The target was a DUF306 domain-containing protein from Alcanivorax.

Target sequence: MSRFRLPLLLSSSALLLAACTGQPSSGVHTMVEESQLRGEAWSVISLNGENITDATLSLNFHQPGQVAGNAGCNNYMATYVQNEGLFTITTGGVTMMACPKPLMELEQKFLNTLGDISQARINADGILVLSGKDGEKIKATR

Starting minibinder sequence: SDEDEEFALAMLRPQLRNRVGRRVFREYRPEFDREARRALRELRRKYGKSPFDLMFDPEAMRDLEEFLREFAEYVRRRRQ

The two are predicted to dock like this:
Amino acid sequence: MSRFRLPLLLSSSALLLAACTGQPSSGVHTMVEESQLRGEAWSVISLNGENITDATLSLNFHQPGQVAGNAGCNNYMATYVQNEGLFTITTGGVTMMACPKPLMELEQKFLNTLGDISQARINADGILVLSGKDGEKIKATR
Amino acid sequence: SDEDEEFALAMLRPQLRNRVGRRVFREYRPEFDREARRALRELRRKYGKSPFDLMFDPEAMRDLEEFLREFAEYVRRRRQ
């Protein structure tokens, strides 16, 4: 009931004619534009509810459909697809440096969490929020 | 291009931070950026690859790890 991004004005259940539709104001239509993702890299500030203060986890949307960055210890590359509010990330290559165990564990959590993402939005404060089926997973800023 | 170089720098800075810590990294960031740009330009000539591809090339990454190790050692000596 709402495929439009345009002037959605009409309550559908009232009348039959006004055909054009859409659907207003629904969180299920939250999407990010590629131009909003591009630019400076996003620095992760929260991962699965944990504040990230002593490591660098980053997302750089350097090309359409691609993201890369730091996963704490190693560099990673991934692809993403966004279709009608569904935002999925598929990790690809990861470098093979060795770091202390806490950082390697954080890296594993971050990369696994990327695979659980299903939605992306940028909130009013300019924070990138990546969510999975159970809610918000990653918050990042730049 | 400058954008490609800034991408690679953004990926290298955390690597130094991991080695020297946040506060020391902040103090030496301007010098690190200059030396890292120089190193990246040398590696682009050596391997014939874009800055993105260098960051995922095993041979280039070995050279970059050596650079990072040398820079971290330099910082330690300056702080003695």
């Amino acid at each position: 009931m709402s495929r439009f991004r345009l002037p959605l004005l009409l309550s559908s259940s009232a009348l039959l004619l006004a055909a054009c539709t859409g659907q207003p104001s629904s969180g299920v239509h939250t999407m990010v534009e590629e131009s909003q993702l591009r630019g400076e890299a996003w620095s992760v500030i929260s991962l699965n509810g944990e504040n990230i203060t002593d490591a660098t986890l980053s997302l750089n949307f350097h090309q359409p459909g691609q993201v890369a960055g730091n996963a704490g210890c190693n560099n990673y590359m991934a692809t993403y697809v966004q279709n009608e509010g569904l935002f999925t990330i598929t990790t690809g290559g990861v470098t093979m440096m060795a770091c202390p165990k806490p950082l390697m564990e954080l890296e594993q959590k971050f990369l696994n969490t990327l695979g659980d993402i299903s939605q992306a939005r940028i909130n009013a404060d300019g924070i990138l929020v990546l969510s999975g089926k159970d809610g918000e997973k990653i918050k990042a800023t730049r | 291009s400058d954008e490609d170089e800034e991408f690679a720098l953004a990926m290298l800075r955390p690597q130094l931070r991991n080695r020297v810590g946040r506060r020391v990294f902040r103090e030496y960031r301007p010098e690190f950026d200059r030396e890292a740009r120089r190193a990246l330009r040398e590696l682009r000539r050596k391997y014939g690859k874009s800055p993105f591809d260098l960051m995922f090339d095993p041979e280039a990454m070995r050279d970059l790890e050596e650079f990072l190790r040398e820079f971290a050692e330099y910082v330690r000596r300056r702080r003695q």

All structures and binding changes described here were predicted by computation, not measured.

Trial 1 changed the binder's glutamate 59 to glycine and tyrosine 74 to arginine. Both sat in helix 4, without lasting contact with the target. The variant was predicted to gain affinity over the starting design and became the current lead. Neither new residue engaged the target, so the contacts did not explain the gain.

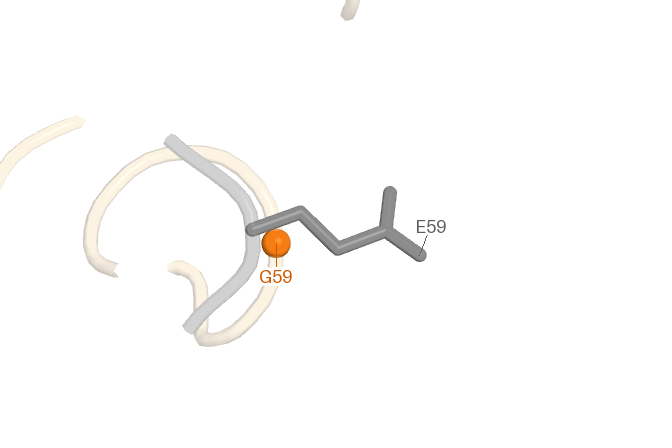
Glutamate 59 to glycine, with the old side chain gray and the new residue orange; target residues, blue in close-ups, are too distant to appear here. The close-ups each come from a single predicted structure, whose polar contacts are dashed; only those that persist from model to model count as bonds in the text.

Trial 2 changed phenylalanine 52 to asparagine and methionine 55 to valine in helix 3. Phe52 had rested against target His62 and Ala68, while the Met55 backbone hydrogen-bonded to target Asn75. The mutations were expected to leave the binder far less able to bind than the current lead. Val55 kept the backbone bond, but Asn52 lost touch with the target, although binder Phe7 and Phe56 picked up its former partners. Losing the aromatic ring was a plausible cause, but the mutations were not tested separately.

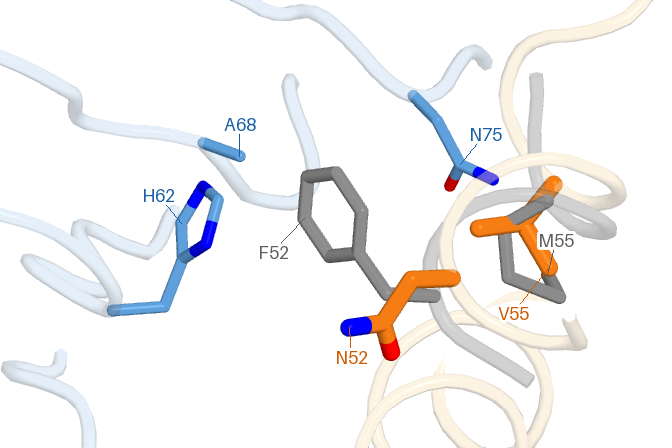
Methionine 55 to valine and phenylalanine 52 to asparagine, with target His62, Ala68 and Asn75.

Trial 3 changed phenylalanine 52 to histidine and, in helix 4, methionine 61 to glutamine. Phe52 had touched target His62 and Ala68, and Met61 had lain against target Thr95 and Met97. The computed outcome was a large loss of binding. His52 packed against and hydrogen-bonded to target His62, while Gln61 kept only Thr95. The backbone bonds from binder Met11 to target Asn70 and from binder Met55 to target Asn75 disappeared, as did binder Phe56's contact with Asn75. The new polar bond apparently could not make up for lost packing and a looser fit elsewhere.

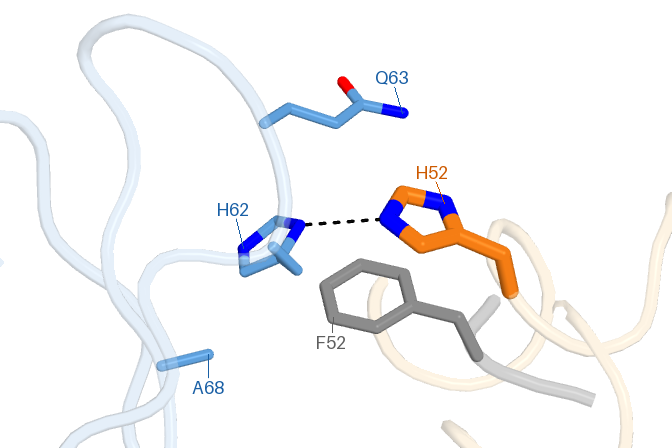
Phenylalanine 52 to histidine, with target His62, Gln63 and Ala68.

Trial 4 changed methionine 11 to tyrosine and arginine 17 to histidine in helix 1. Met11 had nestled against target Gly69 and Asn75, its backbone bonded to Asn70, and Arg17 had hydrogen-bonded to target Thr56. The modelled verdict: strongly destabilizing for binding. No reliable bound arrangement emerged. A rigid ring may not have fitted where flexible methionine lay against the target's strands, though His17 could have contributed.

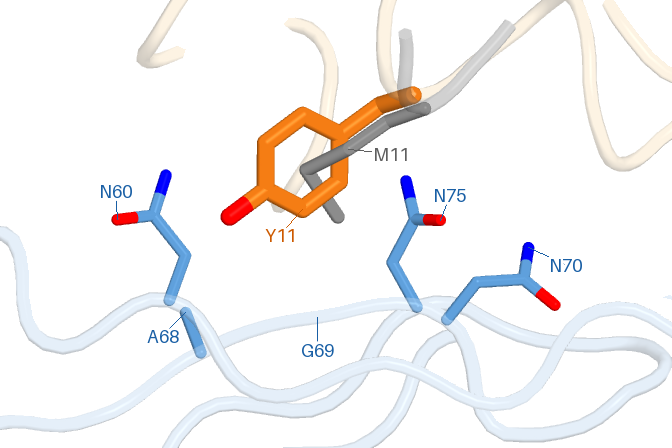
Methionine 11 to tyrosine, with target Asn60, Ala68, Gly69, Asn70 and Asn75.

Trial 5 changed phenylalanine 7 to isoleucine in helix 1 and phenylalanine 56 to valine in helix 3. Phe7 had contacted target Asn60 and Ala68, and Phe56 had covered target Asn75, Tyr76 and Met77. With these mutations, the predicted interaction was severely undermined. Ile7 only grazed target Asn60 and His62, and Val56 retained just Met77. Binder Gln15 gained a hydrogen bond to target Asn75, but binder Met61 left target Met97. The smaller, branched side chains probably could not span the surfaces that the rings had covered.

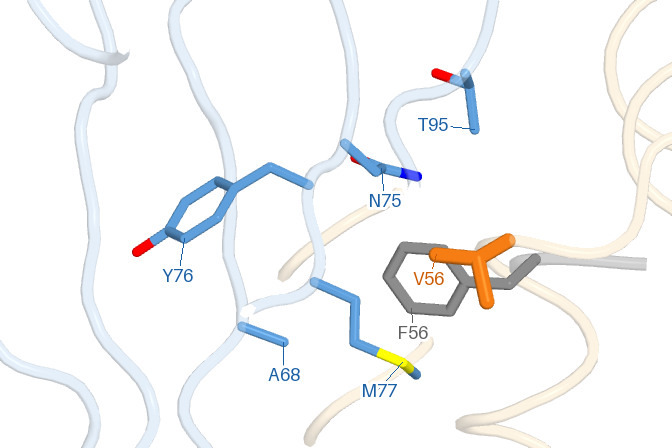
Phenylalanine 56 to valine, with target Ala68, Asn75, Tyr76, Met77 and Thr95.

Trial 6 changed phenylalanine 7 to tyrosine, at the contact with target Asn60 and Ala68. There was reason to expect much weaker binding than with the current lead. Tyr7 hydrogen-bonded to the backbone of target Gly39 and leaned on Asn60 and His62, but no longer on Ala68. Accommodating the hydroxyl, which is costly to remove from water, may have outweighed the new bond.

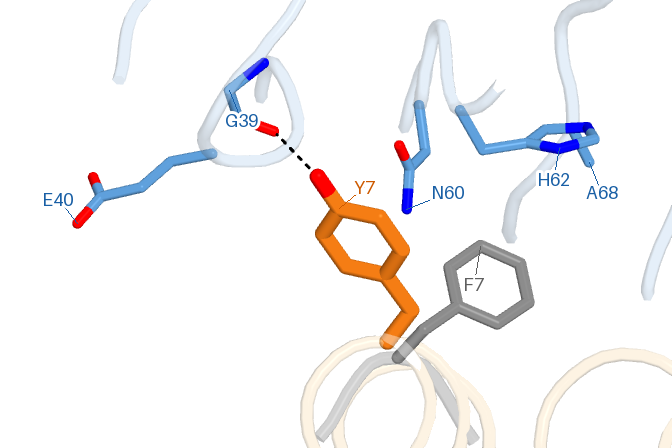
Phenylalanine 7 to tyrosine, with target Gly39, Glu40, Asn60, His62 and Ala68.

Trial 7 changed methionine 11 to serine. Met11 had packed against target Gly69 and Asn75 and made a backbone bond to Asn70. The variant was predicted to lose a great deal of affinity, and it could not be placed on the target with confidence. Serine has the same backbone bonding groups, so the missing long, nonpolar side chain was the likely cause.

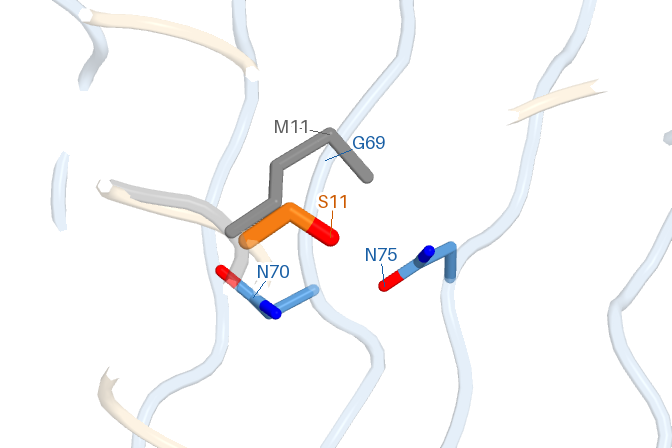
Methionine 11 to serine, laid onto the earlier design's pose, with target Gly69, Asn70 and Asn75.

Trial 8 changed phenylalanine 56 to leucine, where the ring had covered target Asn75, Tyr76 and Met77. The mutation was expected to leave the binder much less able to bind. The modelled complex was too uncertain to assign contacts. Since leucine is also hydrophobic, the site seemed to need the ring's size or flatness as well.

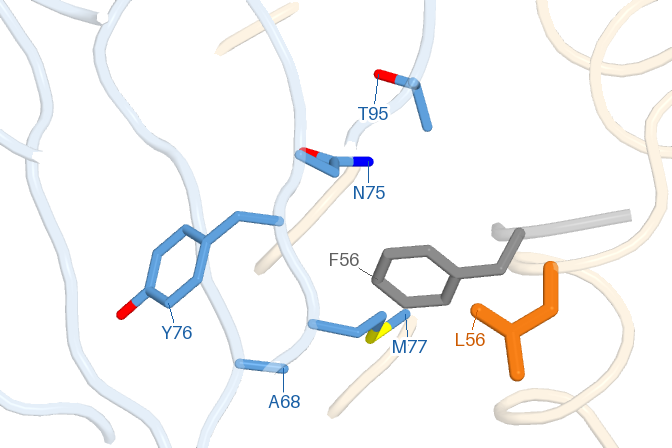
Phenylalanine 56 to leucine, with target Ala68, Asn75, Tyr76, Met77 and Thr95.

Trial 9 changed arginine 19 to glutamine in helix 1 and arginine 22 to lysine in helix 2. Arg19 had no regular partner on the target, whereas Arg22 formed a salt bridge with target Asp54. The predicted outcome was a loss of binding. Neither replacement held on to the target, and binder Gln15 lost its hydrogen bond to the backbone of target Cys73. Lysine kept the charge but perhaps lacked arginine's reach and bonding geometry; an effect of Gln19 could not be excluded.

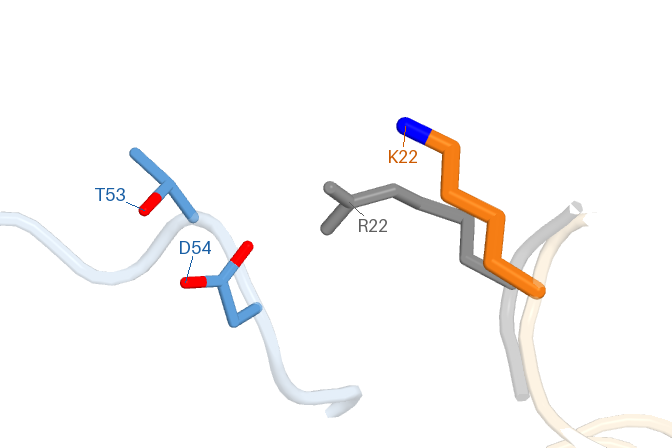
Arginine 22 to lysine, with target Thr53 and Asp54.

Trial 10 changed phenylalanine 56 to isoleucine, again over target Asn75, Tyr76 and Met77. The computed verdict on this variant was that it greatly destabilized binding. No dependable placement on the target was found. As with leucine, a branched aliphatic side chain appeared to be a poor substitute for a broad aromatic face.

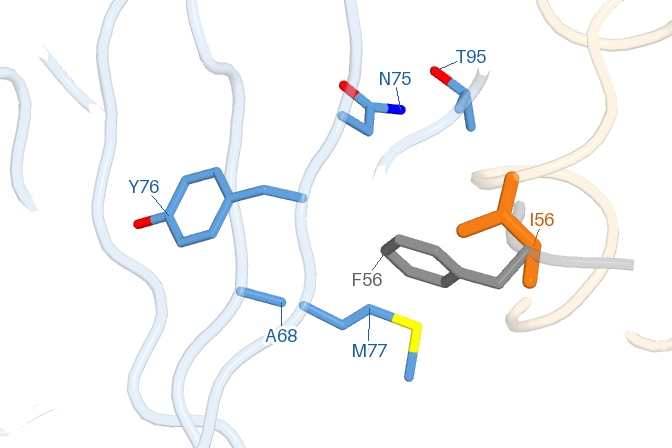
Phenylalanine 56 to isoleucine, with target Ala68, Asn75, Tyr76, Met77 and Thr95.

Trial 11 changed asparagine 18 to glutamine in helix 1. Asn18 had hydrogen-bonded to the backbone of target Gly72 and touched Leu103. Owing to this mutation, the modelled interaction was reinforced, and the variant became the current lead. Gln18 bonded instead to the backbone of target Thr53 and packed against Ala55 and Thr56 in the same loop.

The binder also shifted on the target. Its Phe7 traded target Asn60 for His62, its Met11 added target Ala68, and its Pro14 moved from target Thr56 and Asn70 to Ser58. An extra methylene probably let the amide reach this loop in a better-fitting arrangement.

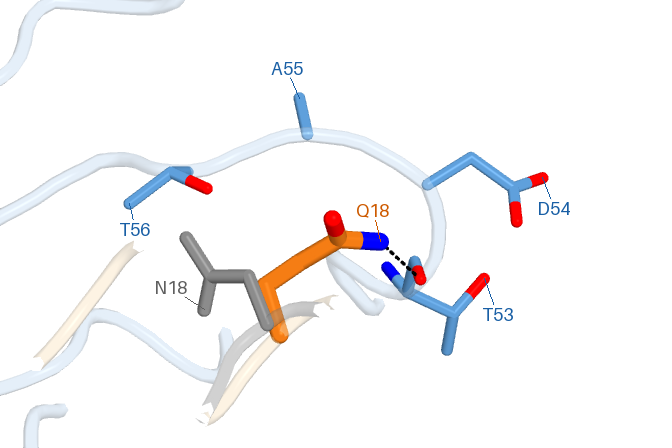
Asparagine 18 to glutamine, with the old binder laid onto the new pose beside target Thr53, Asp54, Ala55 and Thr56.

Trial 12 changed glutamine 15 to tyrosine and arginine 17 to histidine in helix 1. In the shifted lead, Gln15 lay against target Thr56 and Asn70, while Arg17 touched target Ser43 and hydrogen-bonded to Thr141. Binding was expected to be far weaker. Tyr15 kept its packing partners and added a hydrogen bond to Asn70, whereas His17 retained only Ser43. The shorter histidine's failure to reach Thr141 may have mattered, though tyrosine's bulk could also have carried a cost.

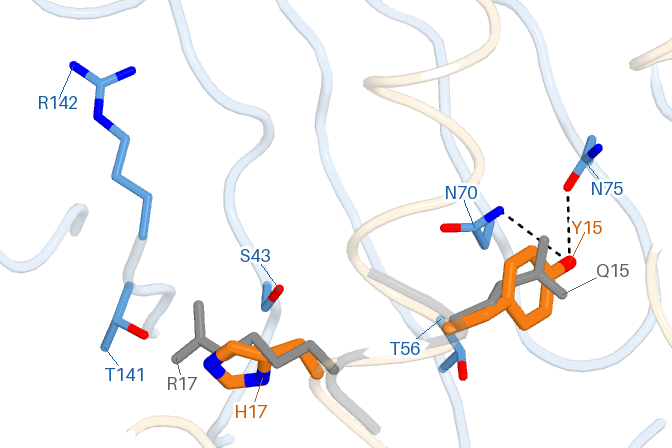
Glutamine 15 to tyrosine and arginine 17 to histidine, with target Ser43, Thr56, Asn70, Asn75, Thr141 and Arg142.

Trial 13 changed arginine 41 to alanine in helix 2 and glutamate 65 to histidine in helix 4. Neither had a persistent target contact in the current lead. The variant was predicted to gain affinity, and both mutations were carried forward. Ala41 stayed off the target, His65 just brushed target Met97, and binder Arg17 gained a hydrogen bond to the backbone of target Arg142. The benefit may have been indirect and could not be assigned to either mutation.

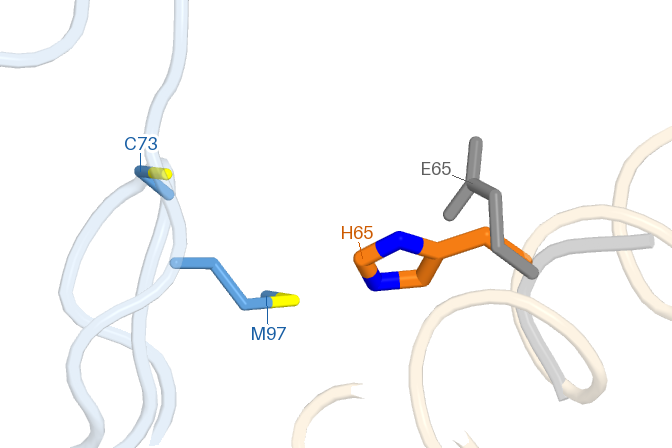
Glutamate 65 to histidine, with target Cys73 and Met97.

Trial 14 changed phenylalanine 7 to tyrosine and, in helix 4, proline 58 to valine. Phe7 now rested on target His62 and Ala68, and Pro58 on target Met97. As modelled, the pair left the binder far less able to bind. Both replacements kept those contacts. Binder Arg17 and Arg26 lost their bonds to the backbone of target Arg142, while binder Arg17, Met61 and His65 gained contacts with target Ser43, Thr95 and Met97, respectively. A penalty for the hydroxyl would fit both Tyr7 trials, although losing proline's rigidity might also have hurt.

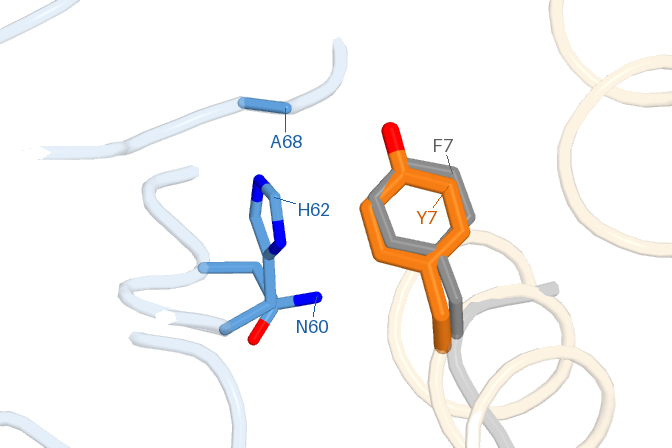
Phenylalanine 7 to tyrosine, with target Asn60, His62 and Ala68.

Trial 15 changed phenylalanine 56 to serine. In the current lead, the ring spanned target Asn75, Tyr76, Met77 and Thr95. The computed outcome was a steep loss of binding. Ser56 made only glancing contact with Thr95, binder Pro58 left target Met97, and binder Arg17 lost its bond to target Arg142. A small polar residue probably left this patch uncovered and loosened other contacts.

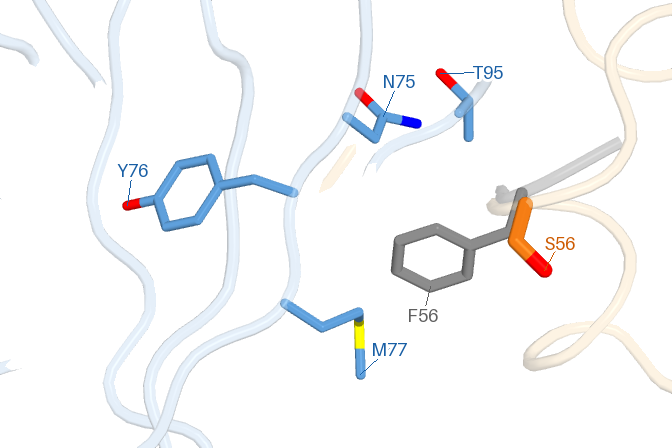
Phenylalanine 56 to serine, with target Asn75, Tyr76, Met77 and Thr95.

Trial 16 changed phenylalanine 7 to threonine and arginine 22 to glutamate. Phe7 had touched target His62 and Ala68, and Arg22 had hydrogen-bonded to the backbone of target Arg142. The predicted verdict: highly destabilizing for binding. Thr7 kept only His62, and Glu22 disengaged. Binder Met11 lost target Ala68, and binder Arg17 lost its bond to the backbone of target Thr141. New contacts, including a hydrogen bond from binder Glu3 to target Gln63, apparently did not compensate. Threonine's small surface and glutamate's inability to donate a hydrogen bond were both plausible causes.

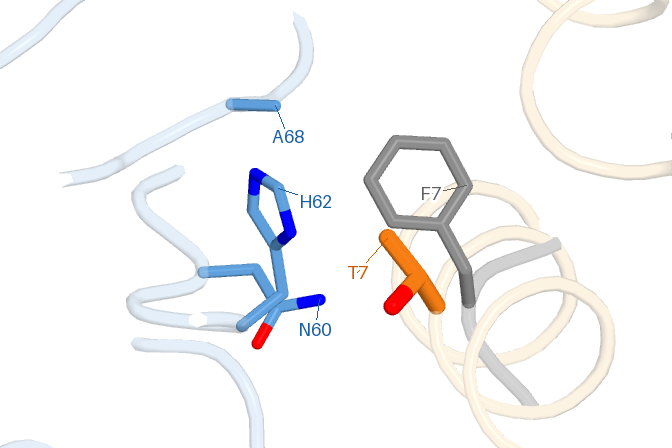
Phenylalanine 7 to threonine, with target Asn60, His62 and Ala68.

Trial 17 changed methionine 61 to asparagine, at a contact with target Met97. With this mutation, the computed interaction was greatly undermined. Asn61 hydrogen-bonded to target Asn75 instead. Binder Arg17 traded packing on target Ser43 for a hydrogen bond, and both it and binder Arg26 released the backbone of target Arg142. The nonpolar contact between the methionines seemed to be worth more than a polar bond, consistent with trial 3.

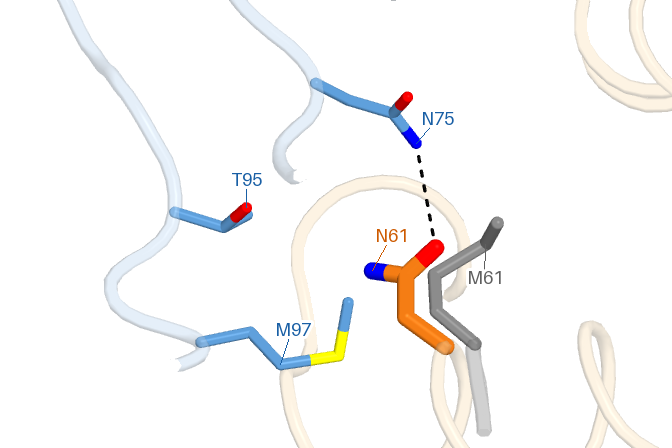
Methionine 61 to asparagine, with target Asn75, Thr95 and Met97.

Trial 18 changed glutamine 18 to asparagine and, in helix 2, arginine 26 to aspartate. Gln18 had bonded to the backbone of target Thr53 and touched Ala55 and Thr56, while Arg26 had bonded to the backbone of target Arg142. There was reason to expect that the pair made binding much weaker. Asn18 made only a hydrogen bond to Thr56, Asp26 found no stable partner, and binder Arg17 lost its contacts with target Ser43 and Arg142. Shorter reach at position 18 fitted trial 11, but removing the arginine donor could also have contributed.

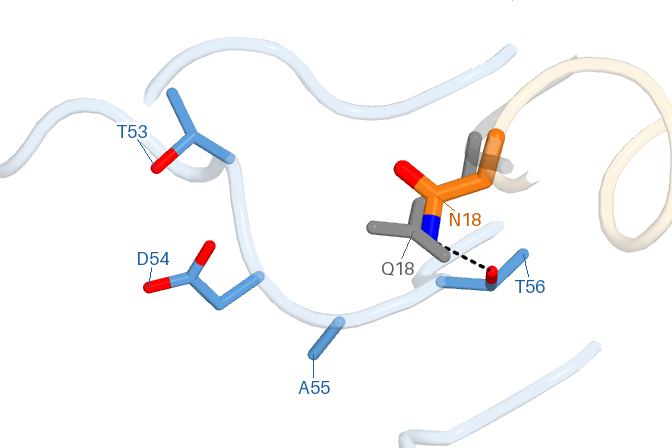
Glutamine 18 to asparagine, with target Thr53, Asp54, Ala55 and Thr56.

The best design overall was the lead from trial 13, predicted to bind far better than the start. It carried asparagine 18 to glutamine, arginine 41 to alanine, glutamate 59 to glycine, glutamate 65 to histidine and tyrosine 74 to arginine, and its interface was modelled with confidence.

Final sequence: SDEDEEFALAMLRPQLRQRVGRRVFREYRPEFDREARRALAELRRKYGKSPFDLMFDPGAMRDLHEFLREFAERVRRRRQ

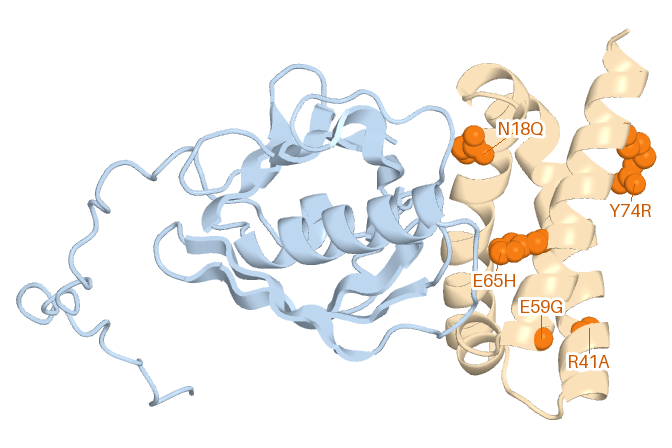
The final complex, with the target pale blue, the binder pale orange and the side chains that differ from the start as orange spheres.

Against this target, the predictions favored nonpolar side chains laid across the strands and a nearby loop. Binder Phe7 covered target His62 and Ala68, and binder Phe56 covered target Asn75, Tyr76, Met77 and Thr95. Flexible methionines suited binder position 11, against target Ala68, Gly69 and Asn75, and position 61, against target Met97. Binder Phe52, finally resting on target Met77, also appeared useful, though it was changed only in paired mutations.

Around this core, the predictions favored long hydrogen-bond donors: glutamine at binder position 18 for the target's Thr53 loop and, on evidence from paired mutations, arginines at 17, 22 and 26 for the backbone around target Arg142. They disfavored tyrosine at binder position 7, aliphatic or small polar residues at 56, and short polar residues at 11 and 61. Less directly, they argued against smaller residues at 7, tyrosine at 11, histidine at 17, and acidic residues at 22 and 26. Variants that gave up nonpolar packing in the core for a new hydrogen bond were consistently predicted to bind less well.